A tryptophan set in a loop, beside a stretch of leucine-rich helices, marks this site on a PadR family transcriptional regulator from Streptomyces. Its designed partner is a 64-residue minibinder. Every structure and binding effect described here is computed, and none is measured.

Target sequence: MAAEGLRGRKEYALTGGGLAELRHWLTATEPQRTVRSDILLRVFFLGVLTPARGRAYLAGLAEMSEREHDELRRLTESIDWGDDSLSVHGRIALEYGLRFNAMRREWAEWAADQIE

Starting binder: SKALEELYEELKNKLPGFEEFAEKIKATTDAKVIAYIASKYIRENVTSMQDALKVIAYIQLARS

Modelled complex:
Amino acid sequence: MAAEGLRGRKEYALTGGGLAELRHWLTATEPQRTVRSDILLRVFFLGVLTPARGRAYLAGLAEMSEREHDELRRLTESIDWGDDSLSVHGRIALEYGLRFNAMRREWAEWAADQIE
Amino acid sequence: SKALEELYEELKNKLPGFEEFAEKIKATTDAKVIAYIASKYIRENVTSMQDALKVIAYIQLARS
């Protein structure tokens, strides 16, 4: 009953294999350490553009980061948070996104100010 | 709710298989089953942090 390909509204029972796989993934494997940041690579090469274009690129990144922050903030405010495990860990995950986007916006604004 | 409906439509239009995922989530209230279903879906179909967080938010809205 837990196999892939079951039609969508059927009851899903937790299988021992499925939960065991999730627990194994969480405890026995490590997060990816080799993450290529396309944004940081592009920032390194901004010097081939005019200063105004480099600043505009970073201002655009700050604006995008602000929009993404605000999307998550509004969703977080719309959720009726409980004290159960899914609520606690879900809130923790969303908070990471809020802080990530706030940091990226702040960094991008600072970086734009470094380009003369 | 309005927030739930808007997020559903956004994710359905952006992410592969989201409608089927949403049906599976609605079919259960068991937290461990939700965790397993969500883990499989996100790991297999979602490549951006922002979209993964929106899927997590969808689960929270759908539960409340």

Binder helix 4 lies along the target's L72, L75 and L94 and reaches that tryptophan, W81, while helix 3 meets target L19, L22 and L86. Each mutant is made from and compared with the template, the best design so far. Edits are always in the binder, and target residues are marked as such.

Q: Can you tell me whether L7V+A31E improves or worsens binding to the target?

A: It improves predicted binding, and this mutant becomes the template. In helix 1, the smaller V7 still touches target L75. In helix 3, E31 keeps alanine's contact with target L86 and adds target D84, despite their like charges. E6 also gains a salt bridge to target R74, which may help, but neither edit can be credited alone.

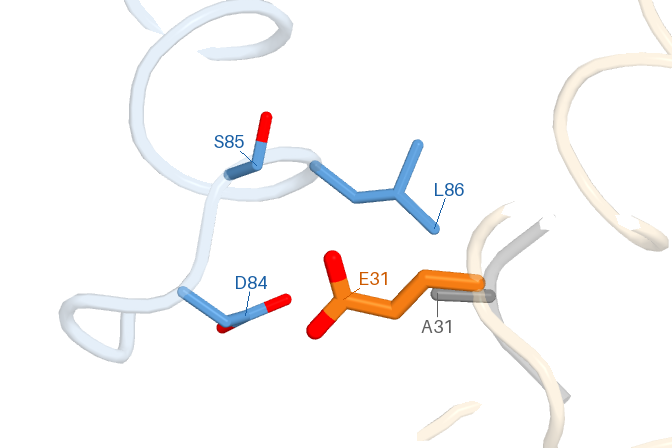
A31E beside target D84, S85 and L86, with the old side chain gray, the new one orange and target residues blue. Throughout, dashed lines are the polar contacts of just the one model drawn; the text follows the consensus of the predictions, so the two can differ.

Q: Will the target be bound less tightly after D30Y+Y36D?

A: No, about equally tightly in the model, so the template stays. Loop position 30 has no lasting contact either way. D36 still meets target G18 and replaces the ring's packing against target T15 with a hydrogen bond, apparently an even trade.

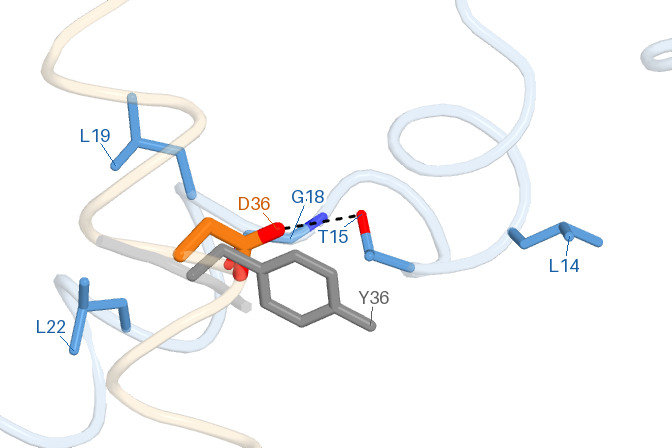
Y36D near target T15, G18 and L19.

Q: Does K54H+A57Y weaken the interaction between the binder and the target?

A: Yes, it is predicted to weaken it greatly. The mutant cannot be placed reliably on the target, so its contacts are unknown. In the template, K54 forms a salt bridge with target E71, and A57 nestles against target L75 and L94. A mostly uncharged histidine probably loses the bridge, and tyrosine may not fit in alanine's space.

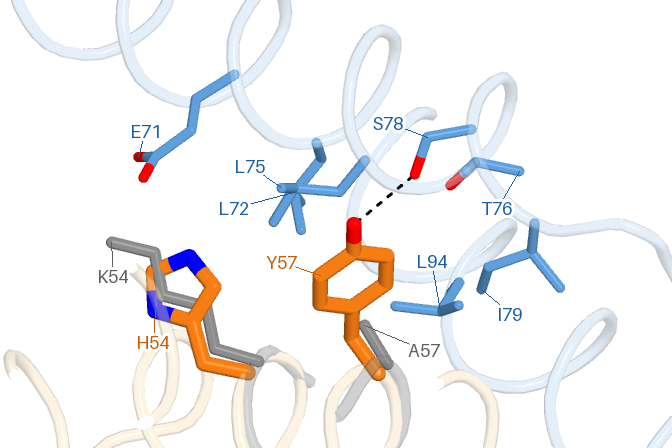
K54H and A57Y with target E71, L75 and L94.

Q: Is the K32D+Y58F+Q60L mutant a weaker or stronger partner for the target?

A: Stronger, the prediction suggests, and it becomes the template. L60 gives up glutamine's hydrogen bond to the target L86 backbone but fits against target I79, W81, L86 and G90, a largely nonpolar pocket suited to leucine. D32 still touches target L19 and removes a positive charge near target R23, while position 58 stays off the interface. R63 exchanges contact with target L86 for a hydrogen bond to target S87. Better packing and reduced repulsion could both contribute.

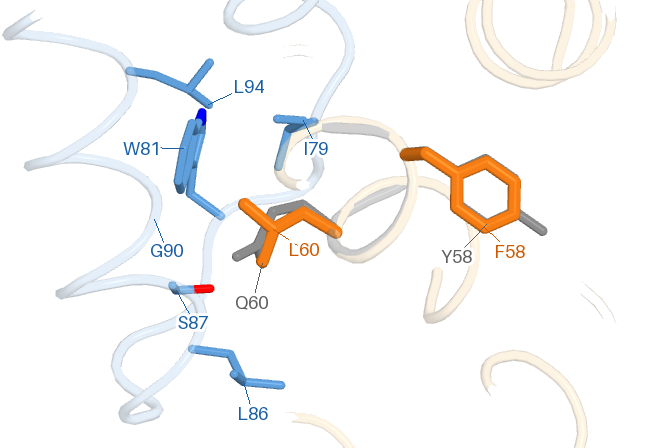
Q60L and Y58F with target I79, W81, L86 and G90.

Q: How does E10D+I59V look for binding?

A: Unremarkable, with computed binding about unchanged and the template retained. The shorter D10 withdraws a negative charge from near target E71, without evident benefit here. Neither residue at 59 steadily engages the target.

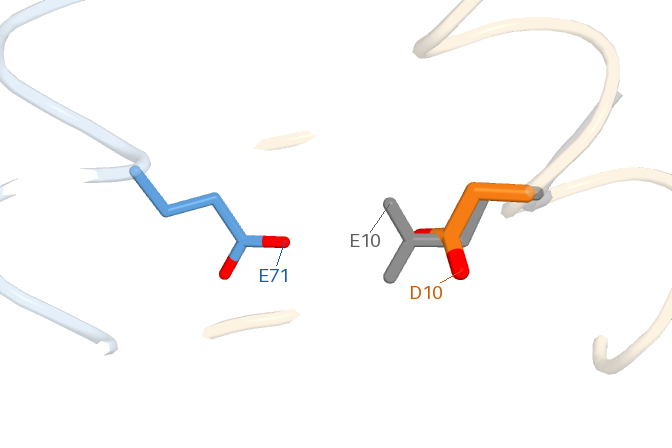
E10D and target E71.

Q: Does A27Y+T28G+L60W improve or worsen binding?

A: It worsens modelled binding sharply. Y27 finds no stable partner, and G28 loses threonine's hydrogen bond to target E11. W60 stays in the pocket and hydrogen-bonds to target S87, but R63 lets go of target D84 and S87, and I34 leaves target L86. The large ring may be displacing its neighbours.

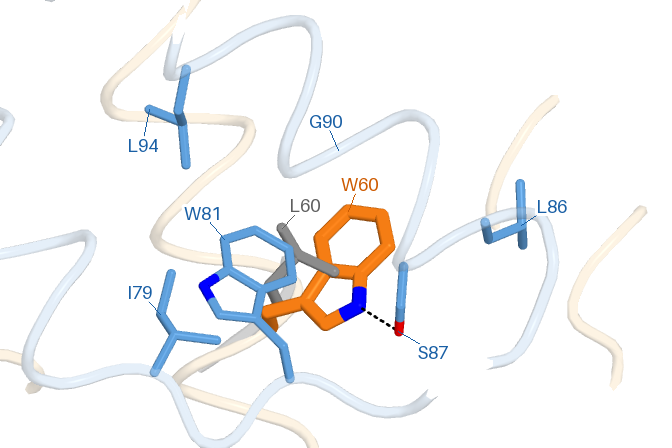
L60W among target I79, W81, L86 and S87.

Q: Will the target be held less tightly after E10D+A62V?

A: No, it is expected to be held about as tightly, and the template stands. Neither new side chain makes a persistent contact. R63 trades its bond to target S87 for contact with target L86, and K54 rests less closely on target E71, with little net effect.

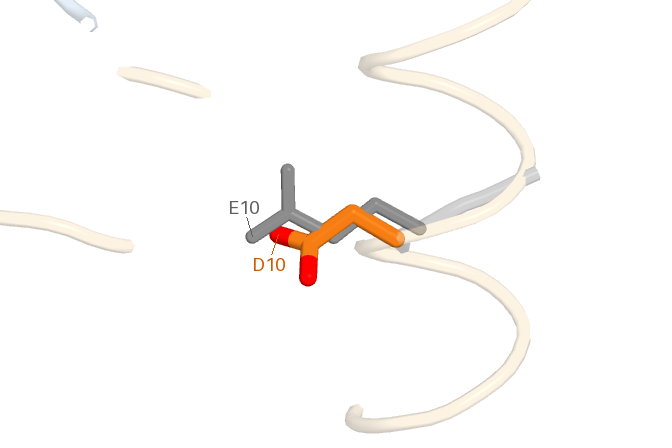
E10D, with no target residue close enough to draw.

Q: Does A27T+Q50L weaken the interaction?

A: Yes, the computed interaction weakens. Position 27 loses only a glancing touch on target E11. Q50, in helix 4, hydrogen-bonds to target E71, N101 and the E68 backbone. Leucine preserves the packing against target E68 and L72 but cannot make those bonds, which is the likelier cost.

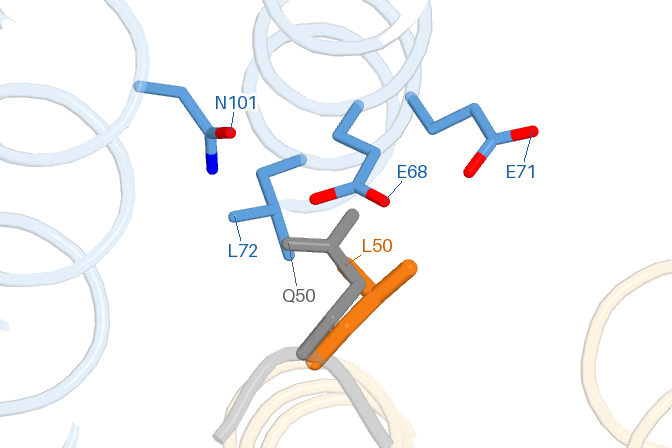
Q50L with target E68, E71, L72 and N101.

Q: Is the Q50Y+L61S mutant a weaker or stronger partner?

A: Much weaker, it appears from the model. Y50 keeps a hydrogen bond to target E71 but lacks those to target N101 and the E68 backbone. Where L61 covers target S78 and I79, serine only grazes the latter. Polar and nonpolar losses plausibly add up.

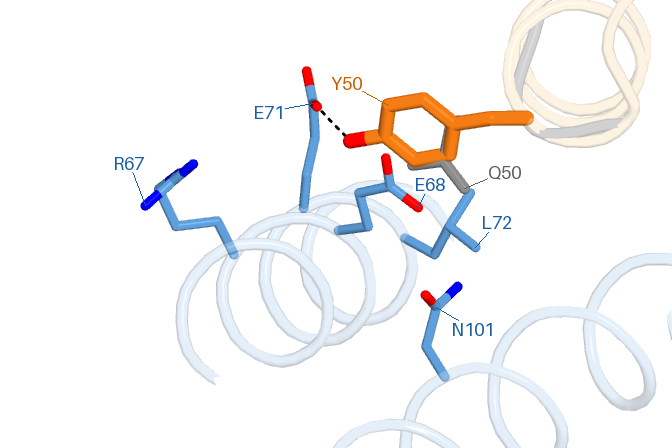
Q50Y beside target E68, E71, L72 and N101.

Q: How does Y36V+R43F+L61V look for binding?

A: Poor; predicted binding deteriorates. V36 lies against target G18 and L19, but F43 loses both arginine's salt bridge to target E21 and its contact with target W25. The shorter V61 retains target I79 and misses target S78. Each edit's share is uncertain.

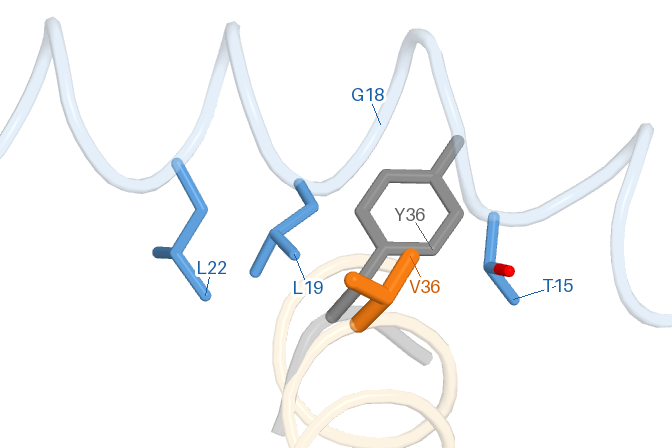
Y36V near target T15, G18, L19 and L22.

Q: Can you tell me whether E6N+Q50D improves or worsens binding?

A: It worsens it, by prediction. N6 drops the salt bridge to target R74. D50 loses glutamine's hydrogen bonds and brings a negative charge close to target E68, an unpromising match for this acidic patch. A new salt bridge from K54 to target E68 seems insufficient to compensate.

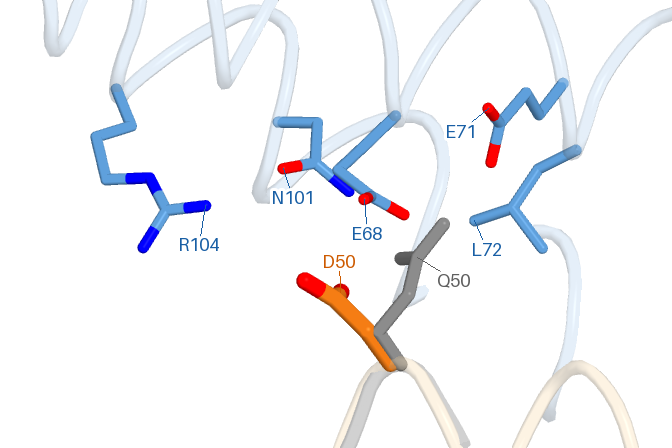
Q50D among target E68, E71 and N101.

Q: Will the target be bound less tightly after S39K+L53H?

A: Yes, less tightly in the model. K39 keeps target L22 and reaches target W25, but neighbouring R43 loses its bridge to target E21. L53 sits against target L72, A93 and L94; histidine hydrogen-bonds to the target A93 backbone, yet burying a polar ring there may cost more than the bond returns.

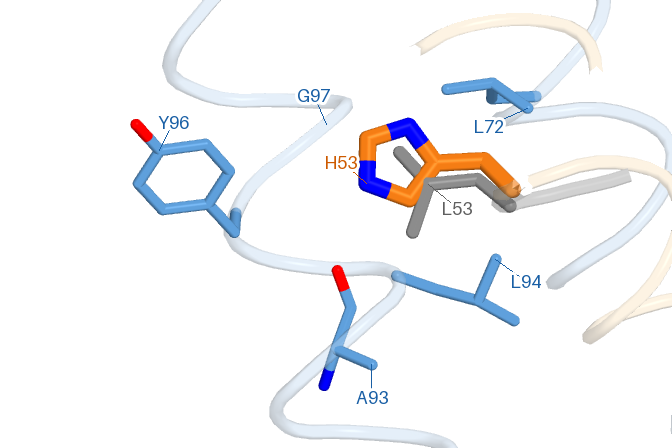
L53H with target L72, A93, L94 and G97.

Q: Does L60Y+R63Y weaken the interaction?

A: Yes, the predicted weakening is large. Y60 adds hydrogen bonds to the target backbone at L86 and G90, but Y63 forfeits arginine's links to target D84 and S87. I34 again leaves target L86, as in the mutant with W60, suggesting that big rings at 60 disturb this region.

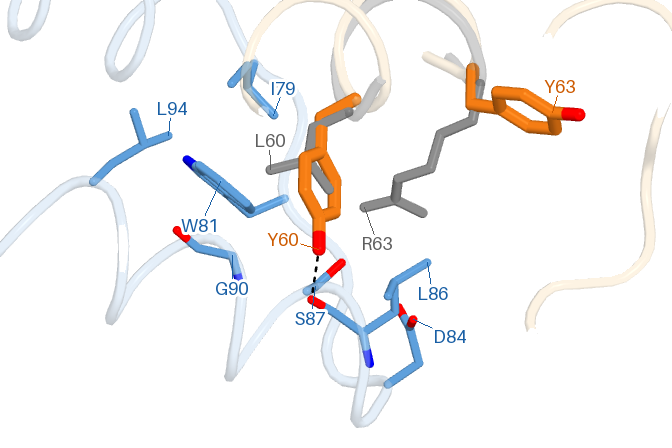
L60Y and R63Y by target W81, D84, L86 and S87.

Q: Is the E6K+E31L+L53Q mutant a weaker or stronger partner?

A: Far weaker, as modelled. K6 cannot pair with the positive target R74, and L31 shifts from target L86 to D84. Q53 bonds to the target A93 backbone, as histidine does, but again puts a polar group among leucines. Nearby, Q50 loses its hold on target E71 and L72, so the disturbance seems to spread.

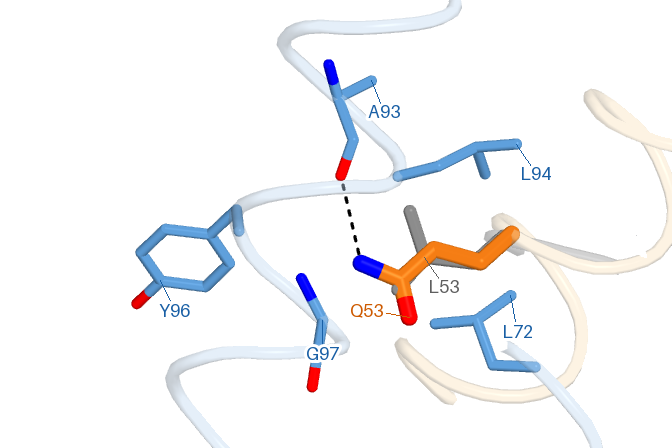
L53Q among target L72, A93 and L94.

Q: How does E6L+A57L look for binding?

A: Very poor; computed binding falls steeply. L6 loses the bridge to target R74. L57 touches target L72 as well as L75 and L94, yet Q50 loses its bonds to target E68 and E71. Extra bulk at 57 may lever helix 4 out of position, which would also fit the mutant with tyrosine there.

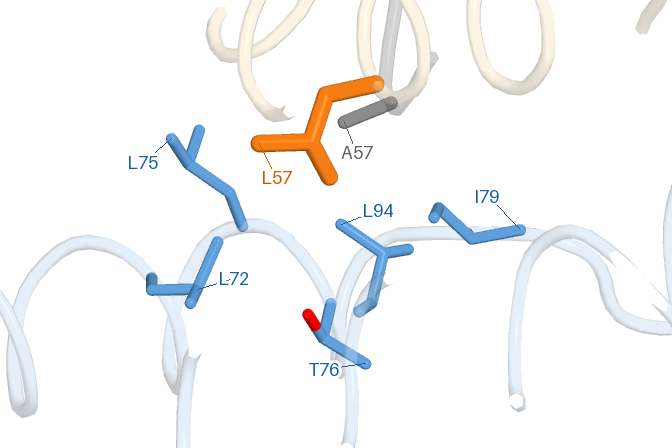
A57L against target L72, L75 and L94.

Q: Does A3E+Y36S improve or worsen binding?

A: Neither; the prediction looks neutral, and the template is unchanged. E3 settles against target S78, which alanine only brushes. S36 keeps target G18 and gives up target T15, another sign that the ring at 36 is dispensable.

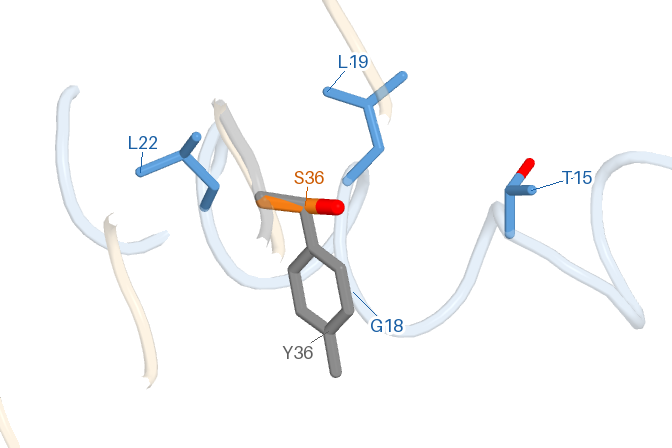
Y36S near target T15, G18 and L19.

Q: Will the target be held less tightly after E31F+V33S?

A: Yes, a looser hold is predicted. Position 33 is marginal before and after. F31 removes the like charge near target D84 and touches target S85 and L86, but I59 now meets target L86 in place of I34. That rearrangement may outweigh the relief from repulsion.

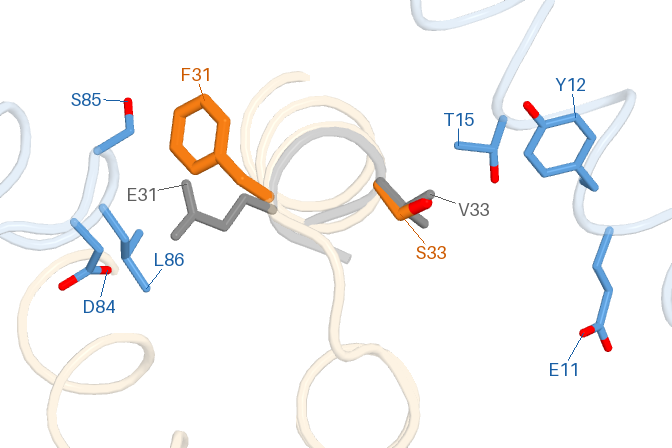
E31F and V33S with target T15, D84, S85 and L86.

Q: Does E10D+A52V weaken the interaction?

A: No, the modelled interaction tightens, and this mutant becomes the template. The contacts do not explain why: neither new residue steadily touches the target, and K54 loses packing against target E71 while keeping its salt bridge. Since the other mutants with E10D are neutral, V52 may be helping, perhaps by firming up the binder's own fold, but it is not tested alone.

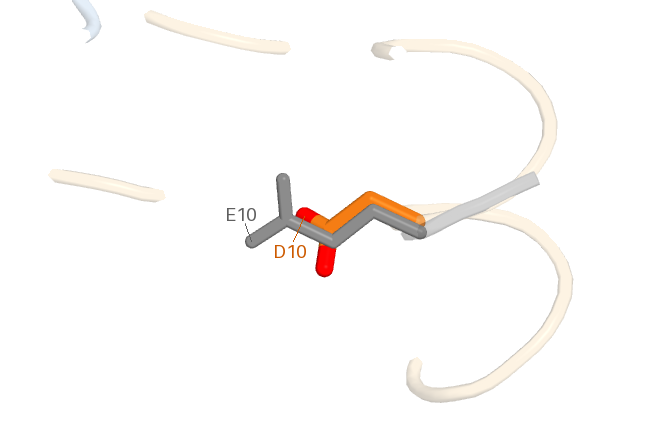
E10D, with no target residue within drawing range.

Q: Is the A27S+E31W+Y36K mutant a weaker or stronger partner?

A: Weaker, according to the prediction. Position 27 stays out of contact, and K36 keeps target G18 but loses target L19. W31 rests on target L86, where I59 again replaces I34. The echo of F31 suggests that an aromatic side chain at 31 upsets the local packing.

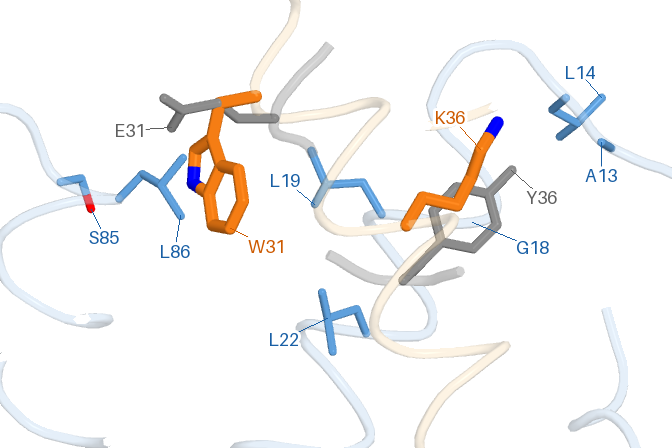
Y36K and E31W with target G18, L19, S85 and L86.

The best design overall carries L7V+E10D+A31E+K32D+A52V+Y58F+Q60L. It is predicted to bind far better than the starting binder, with a confidently modelled interface.

Final binder: SKALEEVYEDLKNKLPGFEEFAEKIKATTDEDVIAYIASKYIRENVTSMQDVLKVIAFILLARS

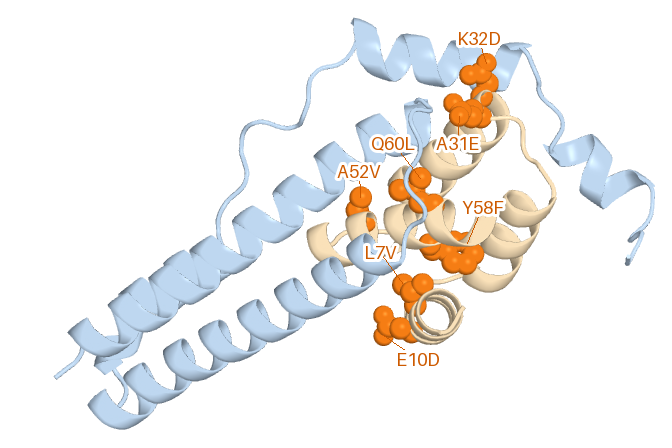
The final complex, with the target pale blue, the binder pale orange and side chains that differ from the start as orange spheres.

The predictions favor an interface carried by helix 4, although combined edits make each position's role an inference. They prefer leucine at 53, 60 and 61 against the target's nonpolar surface, a small alanine at 57, and glutamine at 50 to hydrogen-bond with target E68, E71 and N101. M49, never varied, covers target Y96 and F100. Around this core they favor complementary charges: E6 with target R74, R43 with target E21, K54 with target E71, and R63 with target D84.

Position 36 tolerates small polar residues, and acids are accepted at 31 and 32. The predictions discourage bulk at 57, polar groups at 53, large rings at 31 or 60, shorter side chains at 61, and replacing Q50. A new contact is seldom expected to help here if it costs a neighbouring residue its own.